User: What is the target, and where does the binder sit? Here are the sequences.

Target: MHDYFEIICMRLSHVTVTLDDGKQHSGIAQNIVKLDNNEHLVLLENNKILNIPLNKTETLEANNNPIPKHNFKVIFN

Starting minibinder: GSVRVKTLNFTVGDIPITITVRAVYDENGNPMPDKVEVEVRMSGDRSLAKKVIEAIAEVRDKMGGEPEEIARRIKERLLN

In silico complex, binder last:
Amino acid sequence: MHDYFEIICMRLSHVTVTLDDGKQHSGIAQNIVKLDNNEHLVLLENNKILNIPLNKTETLEANNNPIPKHNFKVIFN
Amino acid sequence: GSVRVKTLNFTVGDIPITITVRAVYDENGNPMPDKVEVEVRMSGDRSLAKKVIEAIAEVRDKMGGEPEEIARRIKERLLN
Repeated sequence: MHDYFEIICMRLSHVTVTLDDGKQHSGIAQNIVKLDNNEHLVLLENNKILNIPLNKTETLEANNNPIPKHNFKVIFN
Repeated sequence: GSVRVKTLNFTVGDIPITITVRAVYDENGNPMPDKVEVEVRMSGDRSLAKKVIEAIAEVRDKMGGEPEEIARRIKERLLN
């Protein structure tokens, strides 16, 4: 399971992503997968799975997690 | 409490990376675990996005504490 560690680190983290067009999604991160040669965040938002393209993401913030040290922010650009 | 900030600037391939770690310290000089903020800015091609996110998550899962060590460990993970 070459992605097992990645899954553990992200699986129960609450994240908020802001896309390049200003739309936001918040939910529980499930995985990061490659679809059509581009990395996507797999996010559980309101009981639905979304695949959010990281190449169209302006910010990704892990926030409001039960273990506060798992919070962080990534700014793309 | 006092605030300490560590910033590292470097590149991975052609992609500029800035790591900023800000920690709030209590009266005893210890970082408050729930007041350590990690931010990574990456410019240009987002091909490293997964690696950056994984590096932050791994380092933060394994480490509390000092902004300098957190920043250095994230950089080491990204360069390897």

Model: The target is the Rho-binding antiterminator from Catenovulum maritimum, possibly just one domain of it. Its site includes the strand from Phe72 to Ile75, Phe76 just beyond, and helical residues such as Phe5, Lys69 and His70. The binder lays its third strand alongside the target's strand and its first helix over the adjoining surface. Every structure and binding outcome here is computed, with nothing measured.

User: Taking the starting design as the parent, what do p.Ser43Met, p.Glu54Lys and p.Ile56Met do?

Model: The design is predicted to bind worse. Lys54 removes a like-charge pairing with target Glu6, and Met56 still meets target Phe72. However, binder Ile53 loses Phe72 and binder Arg60 loses target Lys69, which may outweigh the relief.

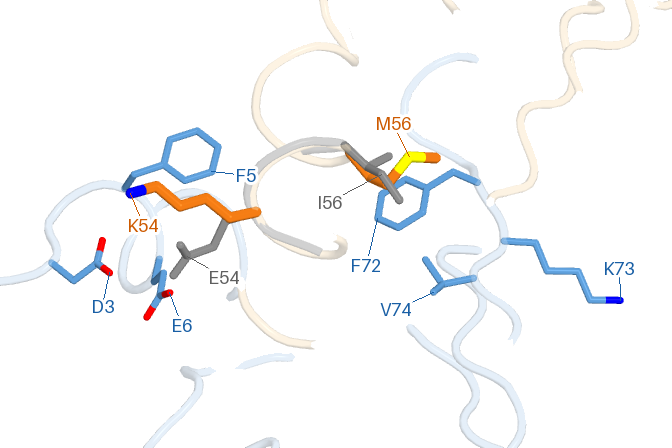
Replacements p.Glu54Lys and p.Ile56Met near target Phe5, Glu6 and Phe72, with old side chains gray, new ones orange and target residues blue. In every panel, a dashed line is a polar contact in that particular model; the text follows the consensus of the predictions, so the two can differ.

User: What about p.Arg41Phe, p.Arg60Lys and p.Asp61Thr?

Model: Predicted binding is far worse. In the binder's strand, Phe41 keeps target Ile75 but lacks arginine's hydrogen bond to Asn77. In the helix, Lys60 trades target Lys69 for His70 and Asn71, while Thr61 gives up aspartate's hydrogen bonds to Lys69 and His70. These polar losses may add up.

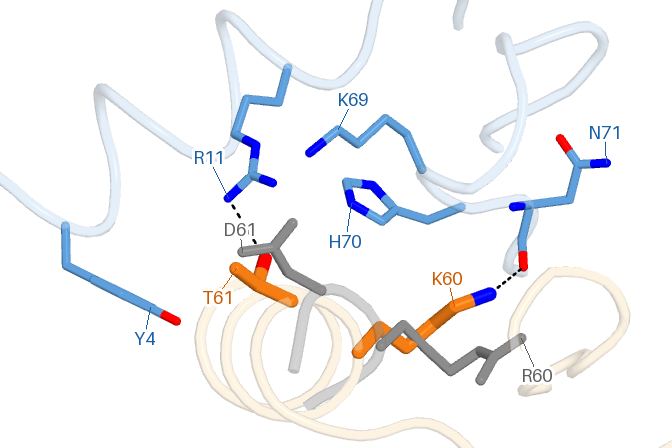
Replacements p.Arg60Lys and p.Asp61Thr near target Lys69, His70 and Asn71.

User: And p.Asp34Tyr, p.Glu39Val and p.Ile53Arg?

Model: This design is predicted to bind far worse, and its placement is too uncertain to read contacts. The parent's Ile53 sits among target Met10, Ile32 and Phe72, so burying a charge there is a plausible cause.

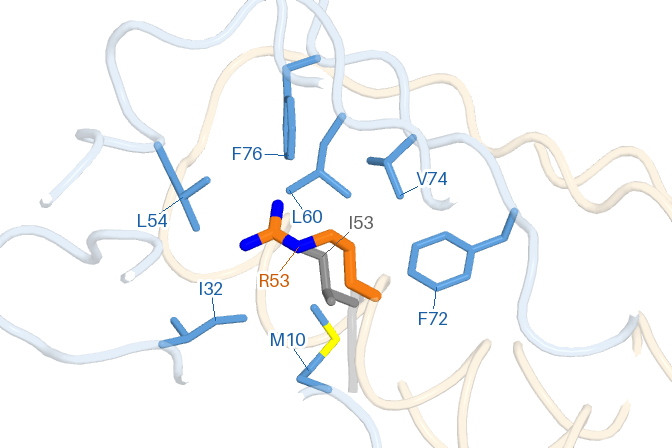
Replacement p.Ile53Arg, laid onto the parent's pose, near target Met10, Ile32 and Phe72.

User: How do p.Met42Asp, p.Val52Met and p.Ile53Gln fare?

Model: They are predicted to bind worse, and the binder shifts. Asp42 and Met52 leave target Phe76 and Val74, respectively, for Tyr4. Gln53 keeps target Phe72 and hydrogen-bonds to Arg11, but the new polar bonds seem a poor exchange for hydrophobic packing.

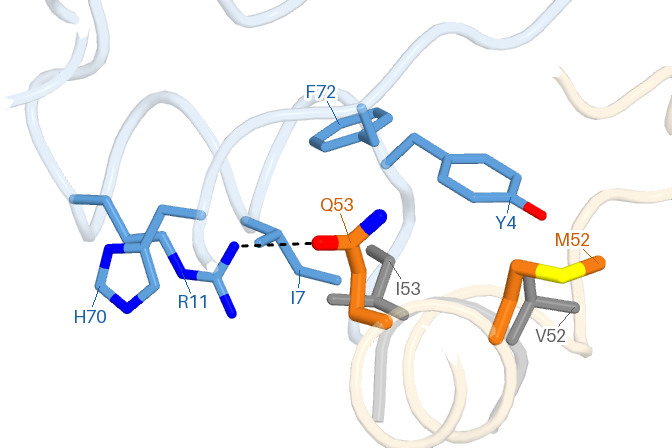
Replacements p.Ile53Gln and p.Val52Met near target Tyr4, Arg11 and Phe72, with the parent laid onto the new pose.

User: What happens with p.Arg46Leu, p.Ile56Thr and p.Arg60Gln?

Model: Binding is predicted to be far worse, with no reliable pose. The parent's loop residue Arg46 hydrogen-bonds to the target backbone at Asn55, Thr57 and Phe76, which a leucine side chain cannot do. Contacts with target Phe72 and Lys69 are also at stake, so blame stays shared.

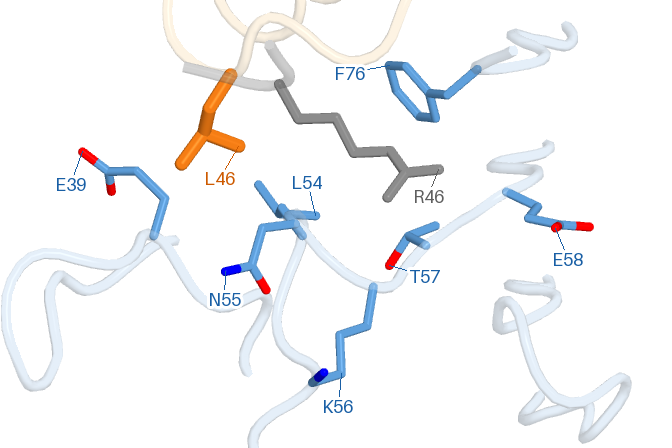
Replacement p.Arg46Leu near target Asn55, Thr57 and Phe76.

User: What of p.Val38Glu, p.Ile56Tyr and p.Glu58Ile?

Model: The prediction is far worse binding. Glu38 keeps its backbone bond to target Lys73, but binder Val40 loses its own. Tyr56 covers target Phe72 and Val74, possibly crowding binder Ile53 off Phe72, and Ile58 only grazes target Phe5.

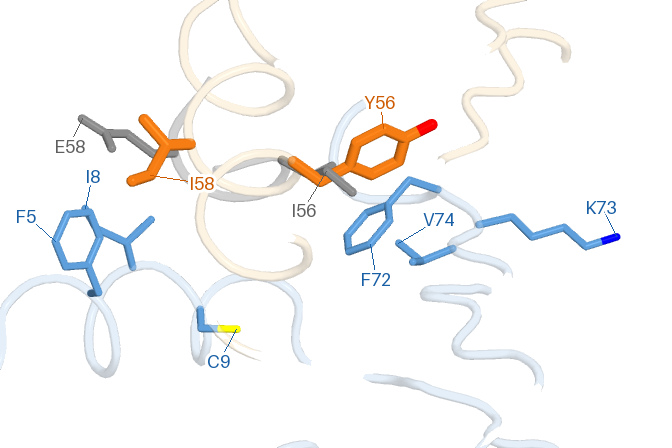
Replacements p.Ile56Tyr and p.Glu58Ile near target Phe5, Phe72 and Val74.

User: And p.Glu39Lys, p.Glu54Ile and p.Glu58Asp?

Model: The design is predicted to bind about as well as the parent, which stays. Lys39 rests against target Ile75 as glutamate does. Ile54 removes a negative charge beside target Glu6, but Asp58 brings one close, so the effects may cancel.

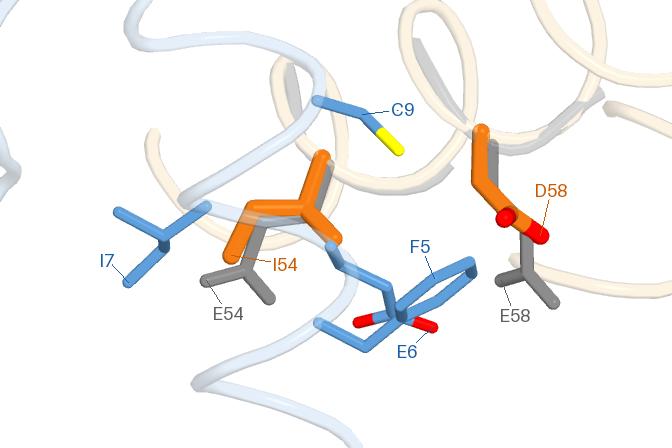
Replacements p.Glu54Ile and p.Glu58Asp near target Phe5 and Glu6.

User: What do p.Lys50His, p.Glu54Asp and p.Arg60Lys give?

Model: A design predicted to bind worse. His50 gains a hydrogen bond to target Glu39 and Lys60 keeps target Lys69, but Asp54 still faces the like charge of target Glu6. Binder Ile53 leaves target Met10 and Ile32, suggesting a less well seated helix.

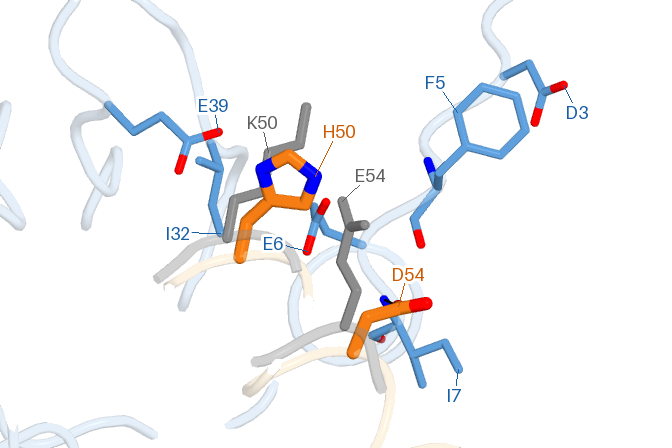
Replacements p.Lys50His and p.Glu54Asp near target Glu6, Ile7 and Glu39.

User: How about p.Lys50Asn, p.Glu58Tyr and p.Asp61Glu?

Model: Predicted binding is essentially unchanged, so the parent stays. Asn50 swaps target Ile32 and Glu39 for Asp3 and the Phe5 backbone, while Tyr58 finds no lasting partner. The longer Glu61 forms salt bridges with target Arg11 and Lys69, perhaps offsetting those losses.

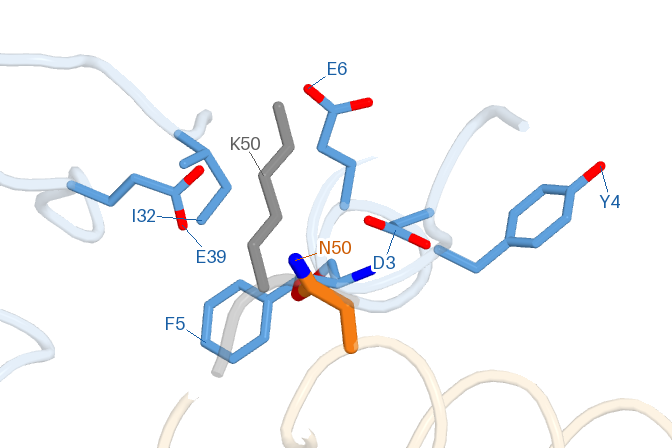
Replacement p.Lys50Asn near target Asp3, Phe5 and Ile32.

User: What follows from p.Val38Glu, p.Ile53Met and p.Glu54His?

Model: Together they are predicted to bind far worse. Met53 keeps target Ile32 and Phe72, His54 meets target Glu6 and Met10, and binder Arg46 loses its salt bridge to target Asp20. These modest changes hardly explain the drop. Both designs carrying Glu38 fare badly, though neither isolates it.

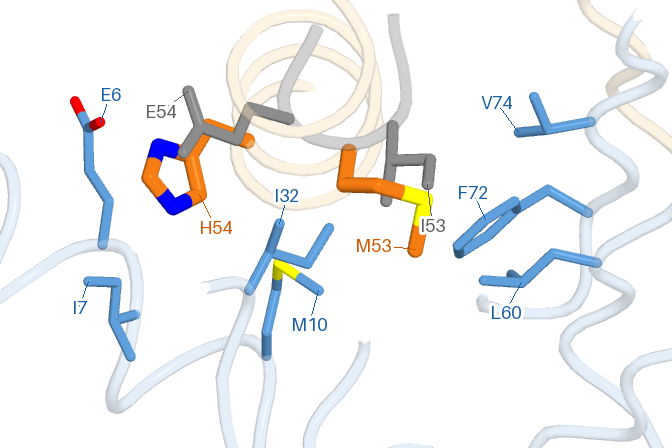
Replacements p.Ile53Met and p.Glu54His near target Glu6, Met10, Ile32 and Phe72.

User: And p.Met63Asp with p.Arg73Asp?

Model: The pair is predicted to bind about the same and is not kept. In a binder loop, Asp63 turns a glancing contact with target Lys69 into a salt bridge, but binder Asp61 loses its bond to target His70. Position 73, in the binder's second helix, stays clear of the target.

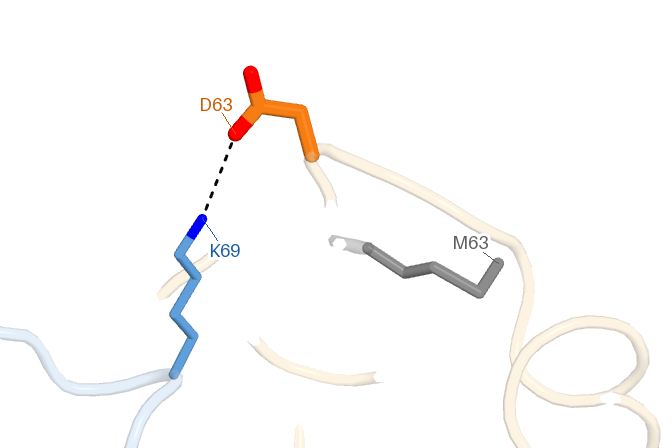
Replacement p.Met63Asp near target Lys69.

User: What about p.Glu39Asp with p.Lys50Tyr?

Model: This pair is predicted to bind worse. The shorter Asp39 no longer reaches target Ile75. Tyr50 adds target Tyr4 and a hydrogen bond to Glu6, but binder Ile53 slips off target Met10 and Ile32, perhaps displaced by the ring's bulk.

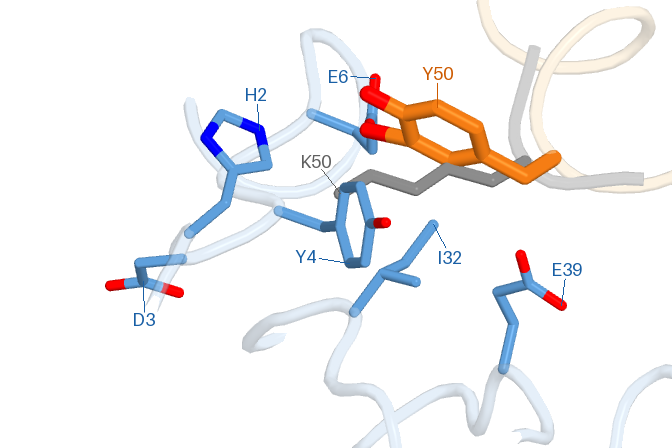
Replacement p.Lys50Tyr near target Tyr4, Glu6 and Ile32.

User: How do p.Glu54Arg, p.Ala57Asp and p.Arg60Leu compare?

Model: They are predicted to bind worse. Where alanine just brushes target Cys9, Asp57 forms a salt bridge with Arg11. That apparently cannot compensate as Arg54 loses steady contact, Leu60 loses the hydrogen bond to target Lys69, and binder Ile53 leaves target Met10 and Ile32.

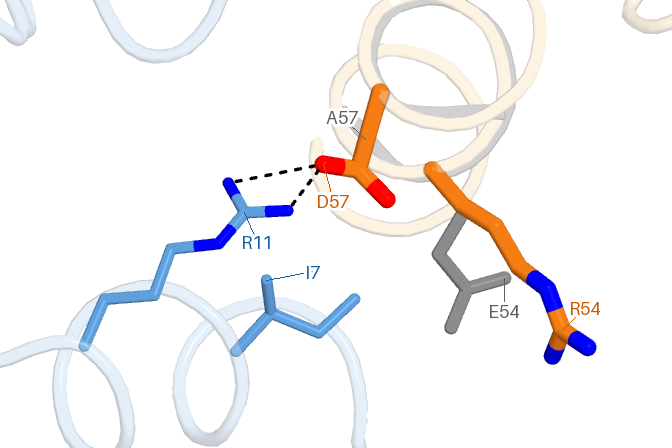
Replacements p.Glu54Arg and p.Ala57Asp near target Ile7 and Arg11, with the parent laid onto the new pose.

User: What do p.Ala57Leu, p.Met63Asp and p.Arg73Asp do?

Model: The design is predicted to bind better and becomes the parent. Leu57 reaches from the binder's helix to target Cys9, His70 and Phe72, and Asp63 again pairs with target Lys69. Since the two aspartates alone make no clear difference, the gain points to leucine, probably filling space that alanine leaves empty.

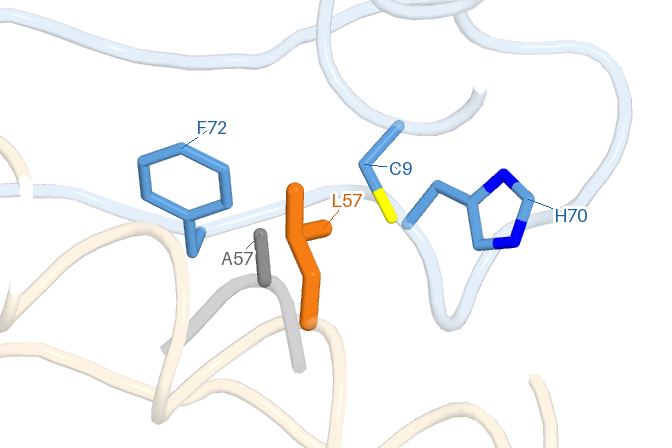
Replacement p.Ala57Leu near target Cys9, His70 and Phe72.

User: On that parent, what about p.Glu54Tyr, p.Asp61Leu and p.Asp63Trp?

Model: Worse binding is predicted, with a shifted pose. Tyr54 lies against target Glu6 and Met10, and Leu61 against target Phe5 and Cys9. However, Leu61 forfeits the hydrogen bond to target His70 and Trp63 the salt bridge to Lys69, suggesting this basic patch prefers polar partners.

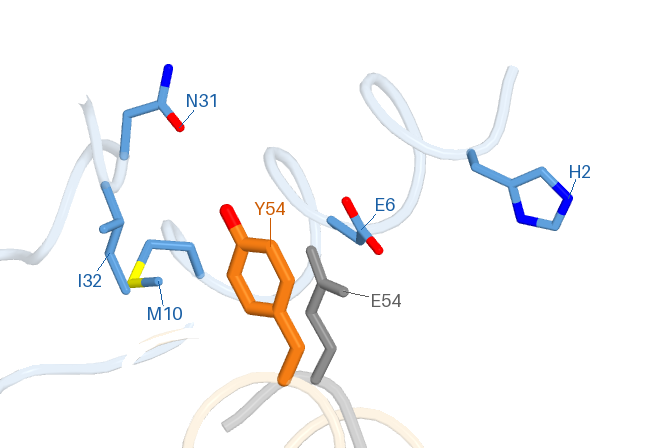
Replacement p.Glu54Tyr near target Glu6 and Met10.

User: And p.Arg41Lys, p.Met42Phe and p.Val52Ile?

Model: These are predicted to bind worse. Lys41 still touches target Ile75 and Asn77 but drops the hydrogen bond to Asn77. Phe42 preserves methionine's contacts with target Val74 and Phe76, and Ile52 only skims Val74, as valine does. The contacts leave the cause unclear.

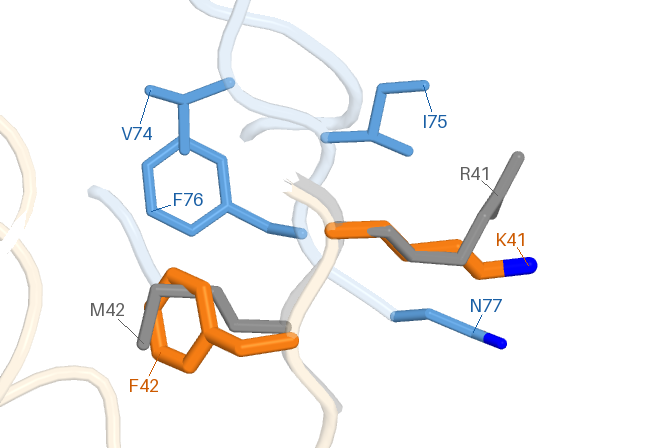
Replacements p.Arg41Lys and p.Met42Phe near target Val74, Ile75, Phe76 and Asn77.

User: What about p.Arg41Met with p.Glu66Asp?

Model: Predicted to bind better, this design becomes the parent. Met41 lies against target Ile75 and Asn77 without arginine's hydrogen bond, so that bond appears dispensable. Asp66 is in a loop with no stable target contact, while nearby binder Asp63 gains a backbone hydrogen bond to target Lys69. Neither replacement can be credited alone.

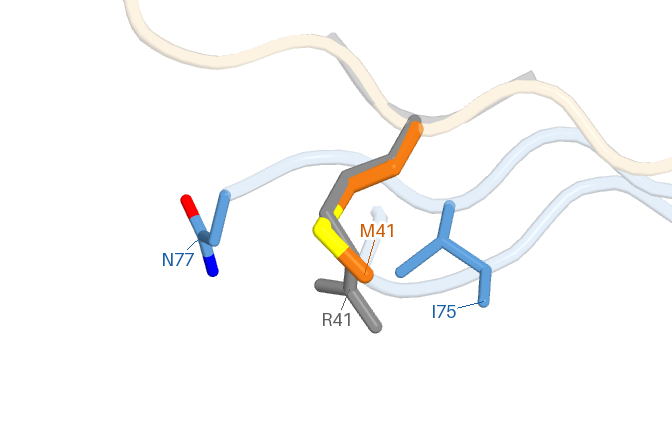
Replacement p.Arg41Met near target Ile75 and Asn77.

User: How do p.Gly1Asn, p.Arg4Glu and p.Met41Arg fare?

Model: The design is predicted to bind better and takes over as parent. Restored Arg41 hydrogen-bonds to target Asn77, and binder Met42 regains target Val74. Binder positions 1 and 4 make no lasting target contact, so any effect of theirs is presumably indirect. With gains accompanying both directions at position 41, neither residue is clearly preferable.

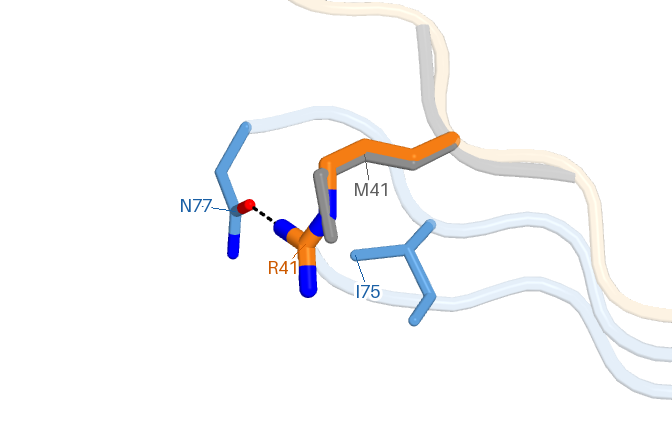
Replacement p.Met41Arg near target Ile75 and Asn77.

User: And p.Asp34Asn with p.Leu57Val?

Model: The pair is predicted to bind far worse. Asn34 keeps the contact with target Pro68. The parent's Leu57 touches target Arg11, Leu12, His70 and Phe72, whereas Val57 retains only Phe72. Valine's shorter reach is the likelier cause, though it is not isolated.

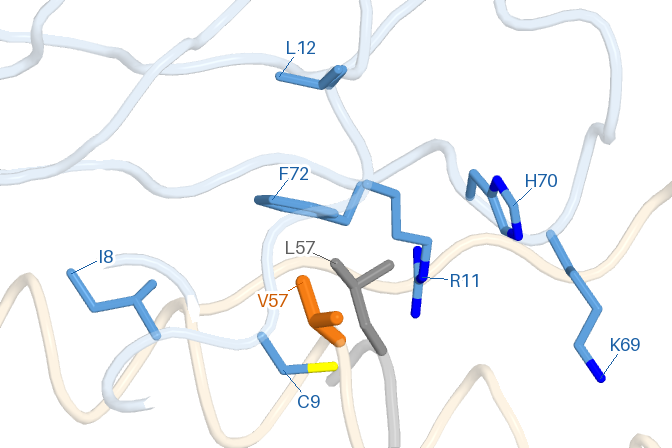
Replacement p.Leu57Val near target Arg11, Leu12, His70 and Phe72.

User: Which design is best overall?

Model: The one carrying p.Gly1Asn, p.Arg4Glu, p.Ala57Leu, p.Met63Asp, p.Glu66Asp and p.Arg73Asp. It is predicted to bind far better than the start, with a confidently modelled interface.

Its sequence: NSVEVKTLNFTVGDIPITITVRAVYDENGNPMPDKVEVEVRMSGDRSLAKKVIEAILEVRDKDGGDPEEIARDIKERLLN

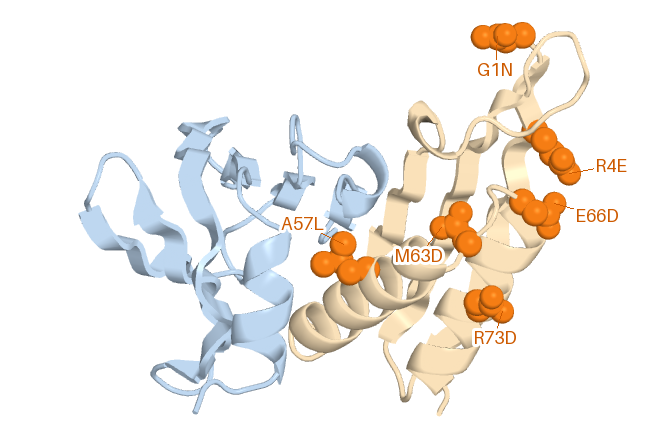
The final complex, with the target pale blue, the binder pale orange and side chains that differ from the start as orange spheres.

User: So what does this target want from a binder?

Model: The predictions favor a strand whose positions 38, 40 and 42 make backbone bonds to target Lys73 and Ile75, with Met42 covering Val74 and Phe76. Beside it, they favor hydrophobic helix residues around target Phe72: Ile53, Ile56 and, best supported, Leu57.

Polar residues border that core. Binder Arg46 bonds to the target backbone at Leu54, Thr57 and Phe76, while Arg60 meets target Lys69. Acidic residues at binder positions 61 and 63 suit target Arg11 and Lys69, although a new salt bridge alone need not improve predicted binding. Binder position 41 accommodates arginine or methionine against target Ile75.

The predictions disfavor designs with polar or charged residues at binder position 53, valine or aspartate at 57, glutamate at 38, or replacements of Arg46 or Arg60. Those warnings come from combined replacements, so each remains an inference.